Client: How does my starting design sit on its target, ribosome maturation factor RimM from Staphylococcaceae?

Target: MNEDYIISGVIKRVIRDKYRRNGYVLLLEDTKCESDYIGDQWIKFSSIRLSKIFYNSMDKEITLQIEGKKDEENHYKLYKIVDIIDNGYFESDASYLKELLTDYNVTNIKINDIYFRYTEEAQYVMGIITNVRKDEVKLMINGGSDWYYLTELDNFKNIYRIRDIEVIKELMNFALHEEDTLLEVWKNQR

Starting binder: SELTEEEKIQILTEEQKEKLEMLQNQWEYLRTLRKLLDEPEFKEKLQSKQDKTIDDIKELRKIVKEESNSEELLQEIDDYLELAKELDKKDNQ

The two are predicted to dock like this:
């Protein structure tokens, strides 16, 4: 049966999996589990709140409670982050982004508009309108493009057309960092 | 009921192709942003991310060569790397 373990390691990467809802992978280096050295560990998780905590603690040691088990060869298999025991920092995604975006609202959608959407579930999209049809728009985002019905966009809350270059730079640092390097995730999962 | 070696290779090749498409889309997204946001520091940051994406595609090529060795996919990667190089030169004139 699965048990809870205490692990520690140095945060080196936090990578978003665009194909999974709020999916991420954490790279811990020099990881120890219950005093046993277990080396580098790639750990899947599904929490934007945790991703921000880990990103803000890049290159620092963190201690986690994680669900897993030992196999017959005493190798640890680690499955689910249960809690962060000692990270020293916490910052709410919603609070930070709300402060950044308060003064910007989207009115009309045009080709080459850049926009940012944020929800309280900490999902966000920064994208470019590349095509328009009768009742759909094509949005190019990091890692792919997709078609959205205009009725879907009307139901989006906190959608912003961004024109201020300094605001775009800030949002890009936030958004693009999270979406780097899906190849590393794929290599580790094989 | 058990997968043949041919079926295993086909599944692997499809997975590798999906990863290539993701990396191509990432490069195209970064290129488009760079063209729309005409600011030197921002362009430099976006160029750096484009270069990293190309490095990732080259790494994927190594994986494809070692695992599936799909001639079609290797050629698709090589064609894309050449195209991206040409576009990058044009964008930086």
């Amino acid at each position: 049966m699965n048990e809870d373990y205490i692990i520690s390691g140095v945060i080196k990467r936090v990578i978003r999996d665009k194909y999974r809802r709020n999916g991420y992978v954490l790279l811990l280096e020099d990881t120890k589990c219950e005093s046993d050295y277990i080396g580098d560990q790639w750990i899947k998780f599904s929490s934007i709140r945790l991703s921000k905590i880990f990103y803000n603690s890049m290159d620092k040691e963190i201690t986690l409670q994680i669900e897993g088990k030992k196999d017959e060869e005493n190798h640890y298999k680690l499955y689910k982050i249960v809690d962060i025991i000692d990270n020293g920092y916490f910052e709410s995604d919603a609070s930070y982004l709300k402060e950044l975006l308060t003064d910007y609202n989207v009115t009309n959608i045009k080709i080459n508009d850049i926009y940012f959407r944020y929800t309280e579930e900490a999902q966000y999209v920064m994208g470019i309108i590349t095509n328009v049809r009768k009742d759909e728009v094509k949005l190019m985002i990091n890692g792919g493009s997709d078609w959205y019905y205009l009725t879907e966009l009307d139901n989006f809350k906190n959608i912003y057309r961004i024109r201020d270059i300094e605001v775009i730079k800030e949002l890009m640092n936030f958004a693009l960092h999270e979406e780097d390097t899906l190849l590393e995730v794929w290599k580790n999962q094989r | 009921s058990e997968l043949t070696e041919e079926e295993k290779i086909q599944i692997l090749t499809e997975e590798q192709k999906e990863k290539l498409e993701m990396l191509q889309n990432q490069w195209e997204y970064l290129r488009t942003l760079r063209k729309l946001l005409d600011e030197p520091e921002f362009k430099e940051k976006l160029q750096s991310k484009q270069d990293k994406t190309i490095d990732d595609i080259k790494e994927l090529r190594k994986i494809v060569k070692e695992e599936s060795n799909s001639e079609e996919l290797l050629q698709e990667i090589d064609d894309y790397l050449e195209l991206a190089k040409e576009l990058d030169k044009k964008d930086n004139q």

Consultant: Two binder helices and their connecting loop lie against the target's strands around Ile128 and Met140 and its helices around Met172 and Trp186. All structures and effects on binding here are computed, not measured.

Client: Binder Gln16 grazes target Trp186, while binder Tyr29 hydrogen-bonds to the target's Met126 backbone and rests against Ile128, Met140, Ile141 and Asn142. Gain, loss or no change from Q16M with Y29V?

Consultant: A predicted loss, with no reliable pose. Valine probably cannot fill the tyrosine's space, though either replacement could be responsible.

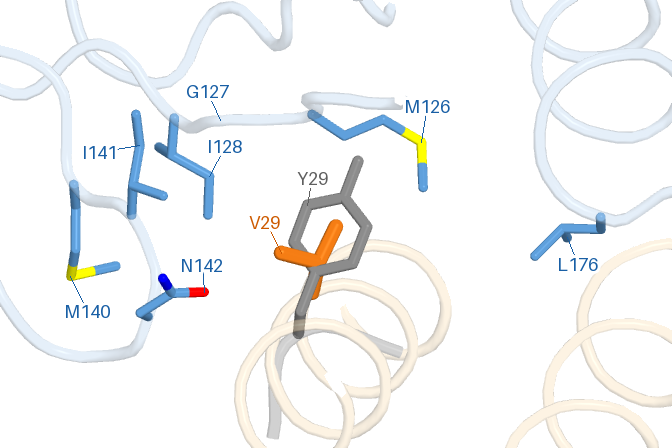
Y29V, old side chain gray and new orange, with target residues including Met126 and Met140 in blue. Throughout, dashed lines are the polar contacts of just the one model drawn; the text follows the consensus of the predictions, so the two can differ.

Client: Binder Lys19 leans on target Trp186. How would K19L fare against the start?

Consultant: Likely far better, making it the best design so far. Leu19 touches target Leu183 and Trp186, a nonpolar patch that presumably prefers leucine to a charged side chain.

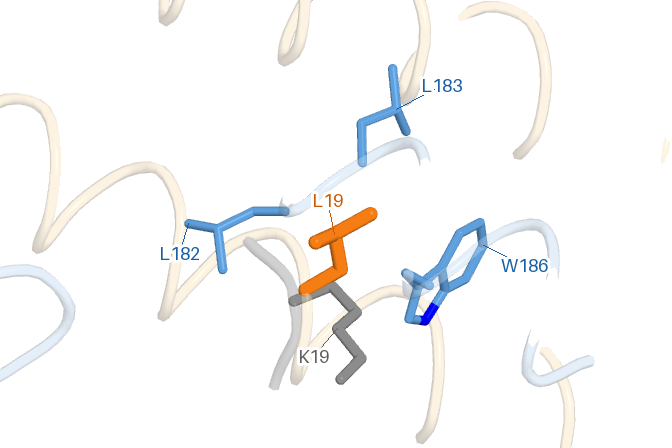
K19L beside target Leu182, Leu183 and Trp186.

Client: Binder Phe42 contacts target Ile168, Lys169 and Met172. Is binding stronger or weaker with F42V?

Consultant: Stronger, by prediction, so it stays. Val42 keeps target Lys169 and Met172, and binder Leu37 gains target Ile114. A smaller side chain may let the loop settle.

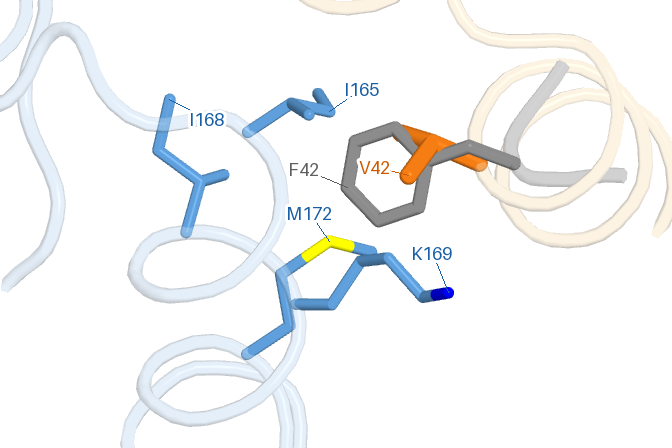
F42V beside target Ile168, Lys169 and Met172.

Client: Binder Leu30 has no lasting contact, and binder Glu39 touches target Ile165, near the like-charged Glu166. Does L30Y with E39D compromise recognition?

Consultant: No, modelled recognition improves, and both carry forward. Tyr30 brushes target Asn142 and Leu176, while Asp39 forms salt bridges with target Arg21 and Lys169. Those bridges may explain the gain, but neither replacement is tested alone.

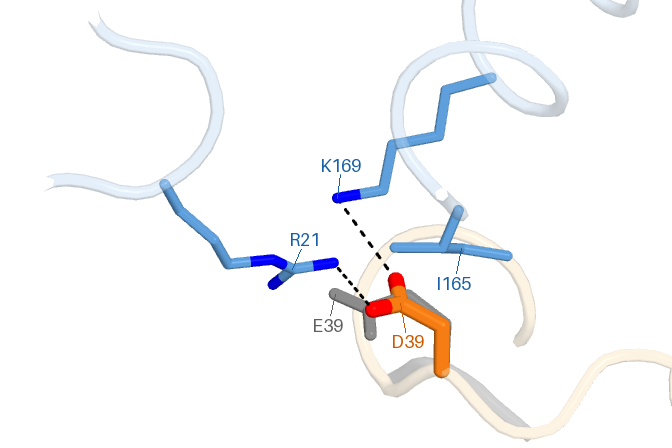
E39D beside target Arg21, Ile165 and Lys169.

Client: Binder Thr32 sits on target Ile128 and Met140, and binder Leu36 on target Asn112. What happens with T32W and L36N?

Consultant: Predicted binding gets much weaker, and no dependable pose emerges. Tryptophan may crowd the strands, though its effect cannot be separated from the asparagine's.

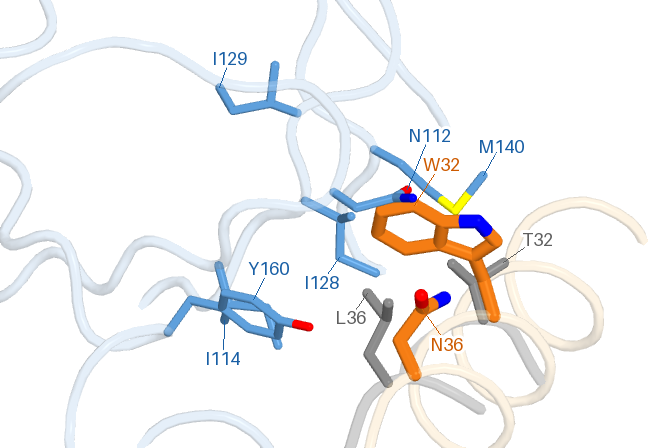
T32W and L36N laid onto the earlier pose, near target Asn112, Ile128 and Met140.

Client: Binder Leu36 still meets target Asn112, while binder Glu59 touches target Leu183 and pairs with Lys187. Gain, loss or no change from L36R with E59R?

Consultant: A computed gain, and both are kept. Arg36 hydrogen-bonds to target Asn112 and lies along Ile128 and Thr130. Arg59 pairs with target Glu184, despite the positive Lys187 nearby. Either arginine's reach to a polar partner could be helping.

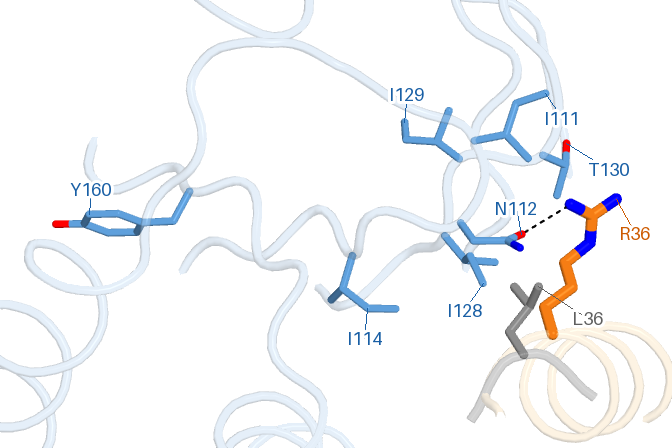
L36R beside target Asn112, Ile128 and Thr130.

Client: Binder Tyr29 bonds to the target's Met126 backbone and, like binder Thr32, touches target Met140. How would Y29W with T32D fare against the best design so far?

Consultant: Likely far worse. Both positions keep those contacts, although binder Asn25 loses its hydrogen bond to the target's Gly143 backbone. The larger ring, or a charge against methionine, may be the cost.

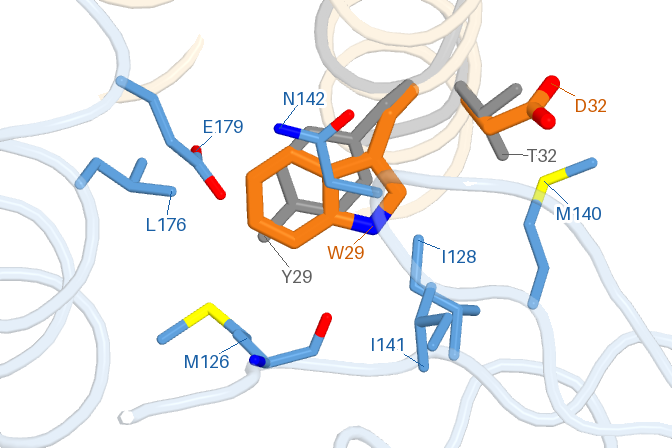
Y29W and T32D beside target Met126, Met140 and Asn142.

Client: Binder Glu41 forms a salt bridge with target Lys169. Stronger or weaker with E41W?

Consultant: Neither; it is predicted to be about equal, so Glu41 stays. Tryptophan lies against target Lys169 and Met172, perhaps making up in packing for the lost bridge.

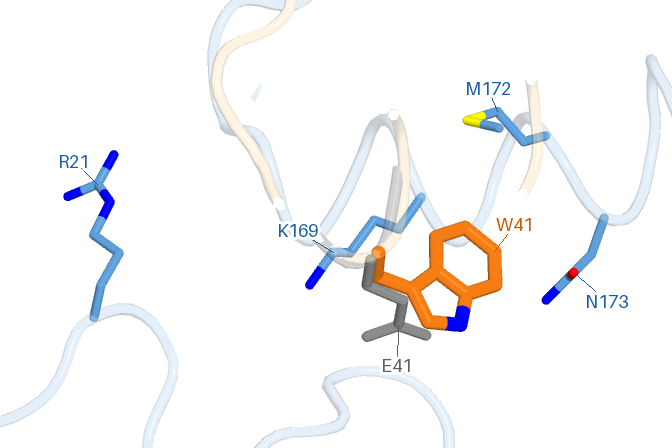
E41W beside target Lys169 and Met172.

Client: Binder Leu19 covers target Leu182, Leu183 and Trp186, and binder Tyr29 holds the target's Met126 backbone. Does L19H with Y29T compromise recognition?

Consultant: Yes, severely in the predictions, leaving no trustworthy pose. Histidine may be too polar for that patch, and threonine too short to stand in for tyrosine. This step cannot apportion the loss.

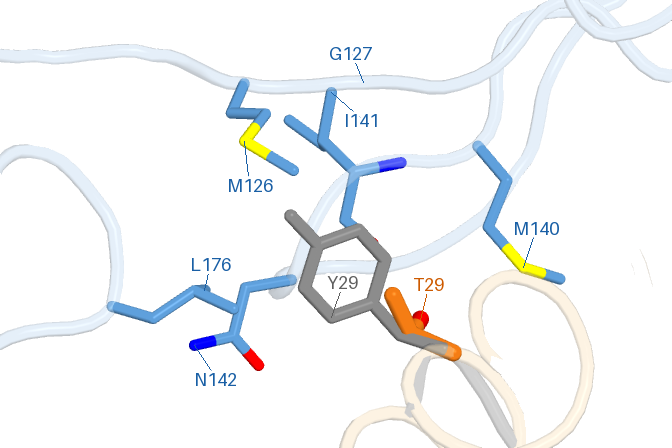
Y29T laid onto the earlier pose, near target Met126, Met140 and Leu176.

Client: Binder Asp39 pairs with target Arg21 and Lys169, and binder Val42 touches target Ile165, Lys169 and Met172. What happens if we go with D39N and V42M?

Consultant: Binding is expected to weaken sharply. Met42 adds target Ile168, but neutral Asn39 loses both salt bridges. Lost charge is a plausible cause, as is renewed bulk at position 42.

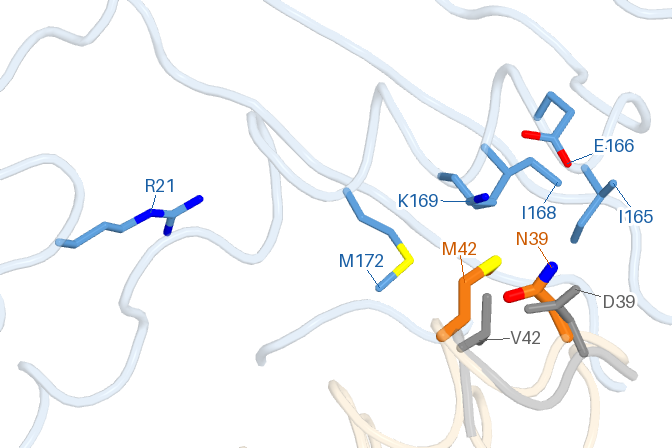
V42M and D39N beside target Arg21, Ile168 and Lys169.

Client: Binder Leu46 rests on target Met172. Gain, loss or no change from L46E?

Consultant: A large predicted loss. Glu46 still reaches that methionine, so the likely cost is pulling a charged group away from water onto a nonpolar surface.

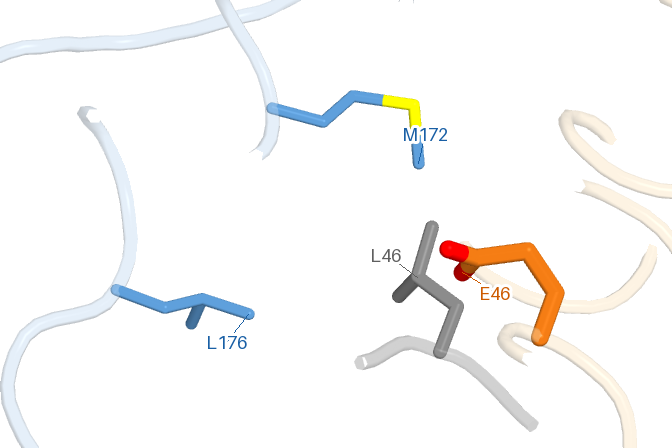
L46E beside target Met172 and Leu176.

Client: Binder Tyr30 skims target Asn142 and Leu176, and binder Ile63 contacts target Trp186. How would Y30F with I63F fare?

Consultant: Likely far worse than the best design so far. Phe30 still skims target Leu176, and Phe63 touches target Trp186 and Lys187. These contacts don't explain the drop or show which replacement matters.

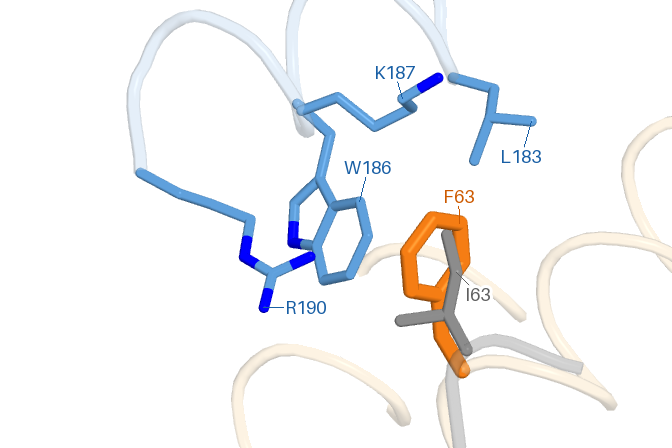
I63F beside target Trp186 and Lys187.

Client: Given that light touch from binder Tyr30, is binding stronger or weaker with Y30R alone?

Consultant: Much weaker, as modelled. Arg30 forms a salt bridge with target Asp180, but the binder shifts, losing contacts with target Gly143 and Met140 at its Asn25 and Thr32. The new pairing may pull it out of place.

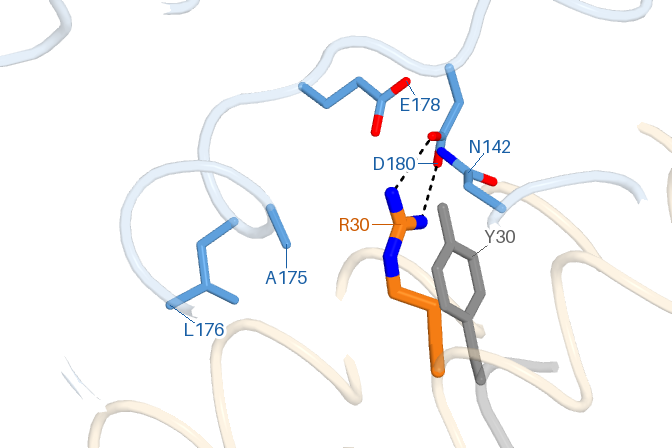
Y30R beside target Asn142, Leu176 and Asp180.

Client: Binder Glu67 pairs with target Arg190. Does E67H compromise recognition?

Consultant: Yes, predicted recognition suffers greatly. His67 makes no lasting contact. Binder Glu15 picks up target Arg190, but apparently cannot compensate for the original salt bridge.

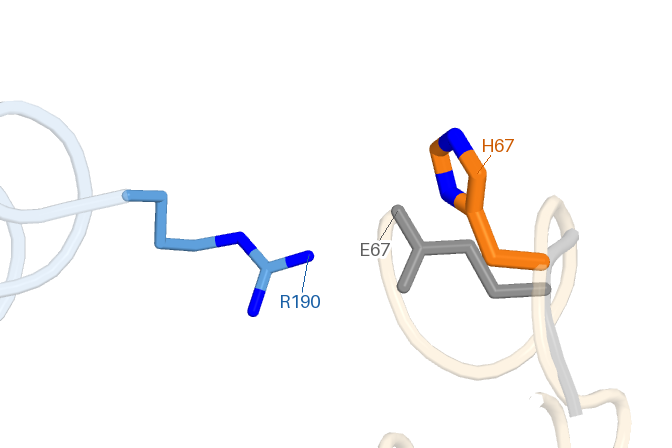
E67H beside target Arg190.

Client: Binder Thr32 lies against target Met140. What happens with T32Q?

Consultant: Computed binding gets far weaker. Gln32 keeps that contact, while binder Arg36 loses target Thr130. The contacts explain little, though the site may favor threonine's compact, branched shape.

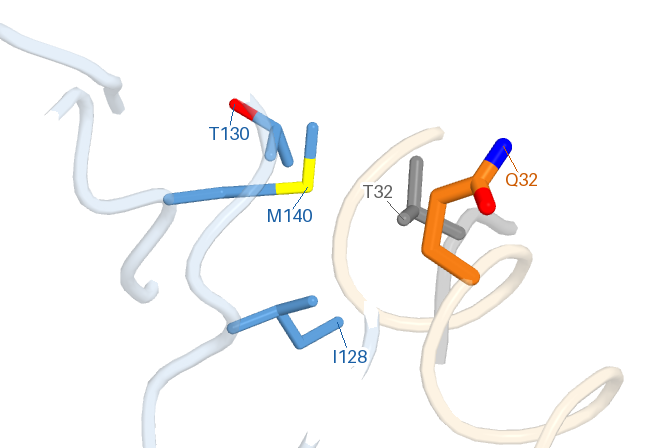
T32Q beside target Ile128, Thr130 and Met140.

Client: Which design is best overall?

Consultant: The one carrying K19L, L30Y, L36R, E39D, F42V and E59R. It is predicted to bind far better than the start, with a confidently modelled interface.

Final binder: SELTEEEKIQILTEEQKELLEMLQNQWEYYRTLRKRLDDPEVKEKLQSKQDKTIDDIKRLRKIVKEESNSEELLQEIDDYLELAKELDKKDNQ

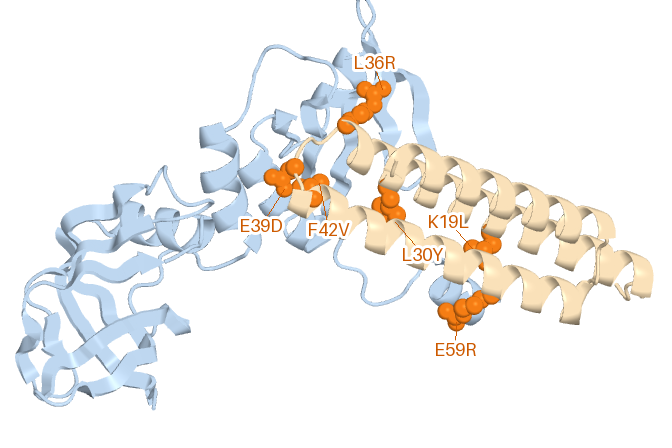
The final complex, target pale blue and binder pale orange, with side chains that differ from the start as orange spheres.

Client: So what does this target want from a binder?

Consultant: The predictions favor nonpolar side chains against the target's helices: binder Leu19 on target Leu183 and Trp186, and binder Leu46 and a compact Val42 on target Met172. They also favor a small Thr32 against target Met140 and an acidic Glu67 facing target Arg190. Single replacements support each of these.

Less certainly, because the evidence comes from paired changes, they favor binder Tyr29 reaching the target's Met126 backbone, Asp39 between target Arg21 and Lys169, and Arg36, Arg59, Tyr30 and Ile63 on the binder.

They argue against charge at binder positions 19 and 46, longer side chains at 32, arginine at 30, and giving up Tyr29 or the acids at 39 and 67.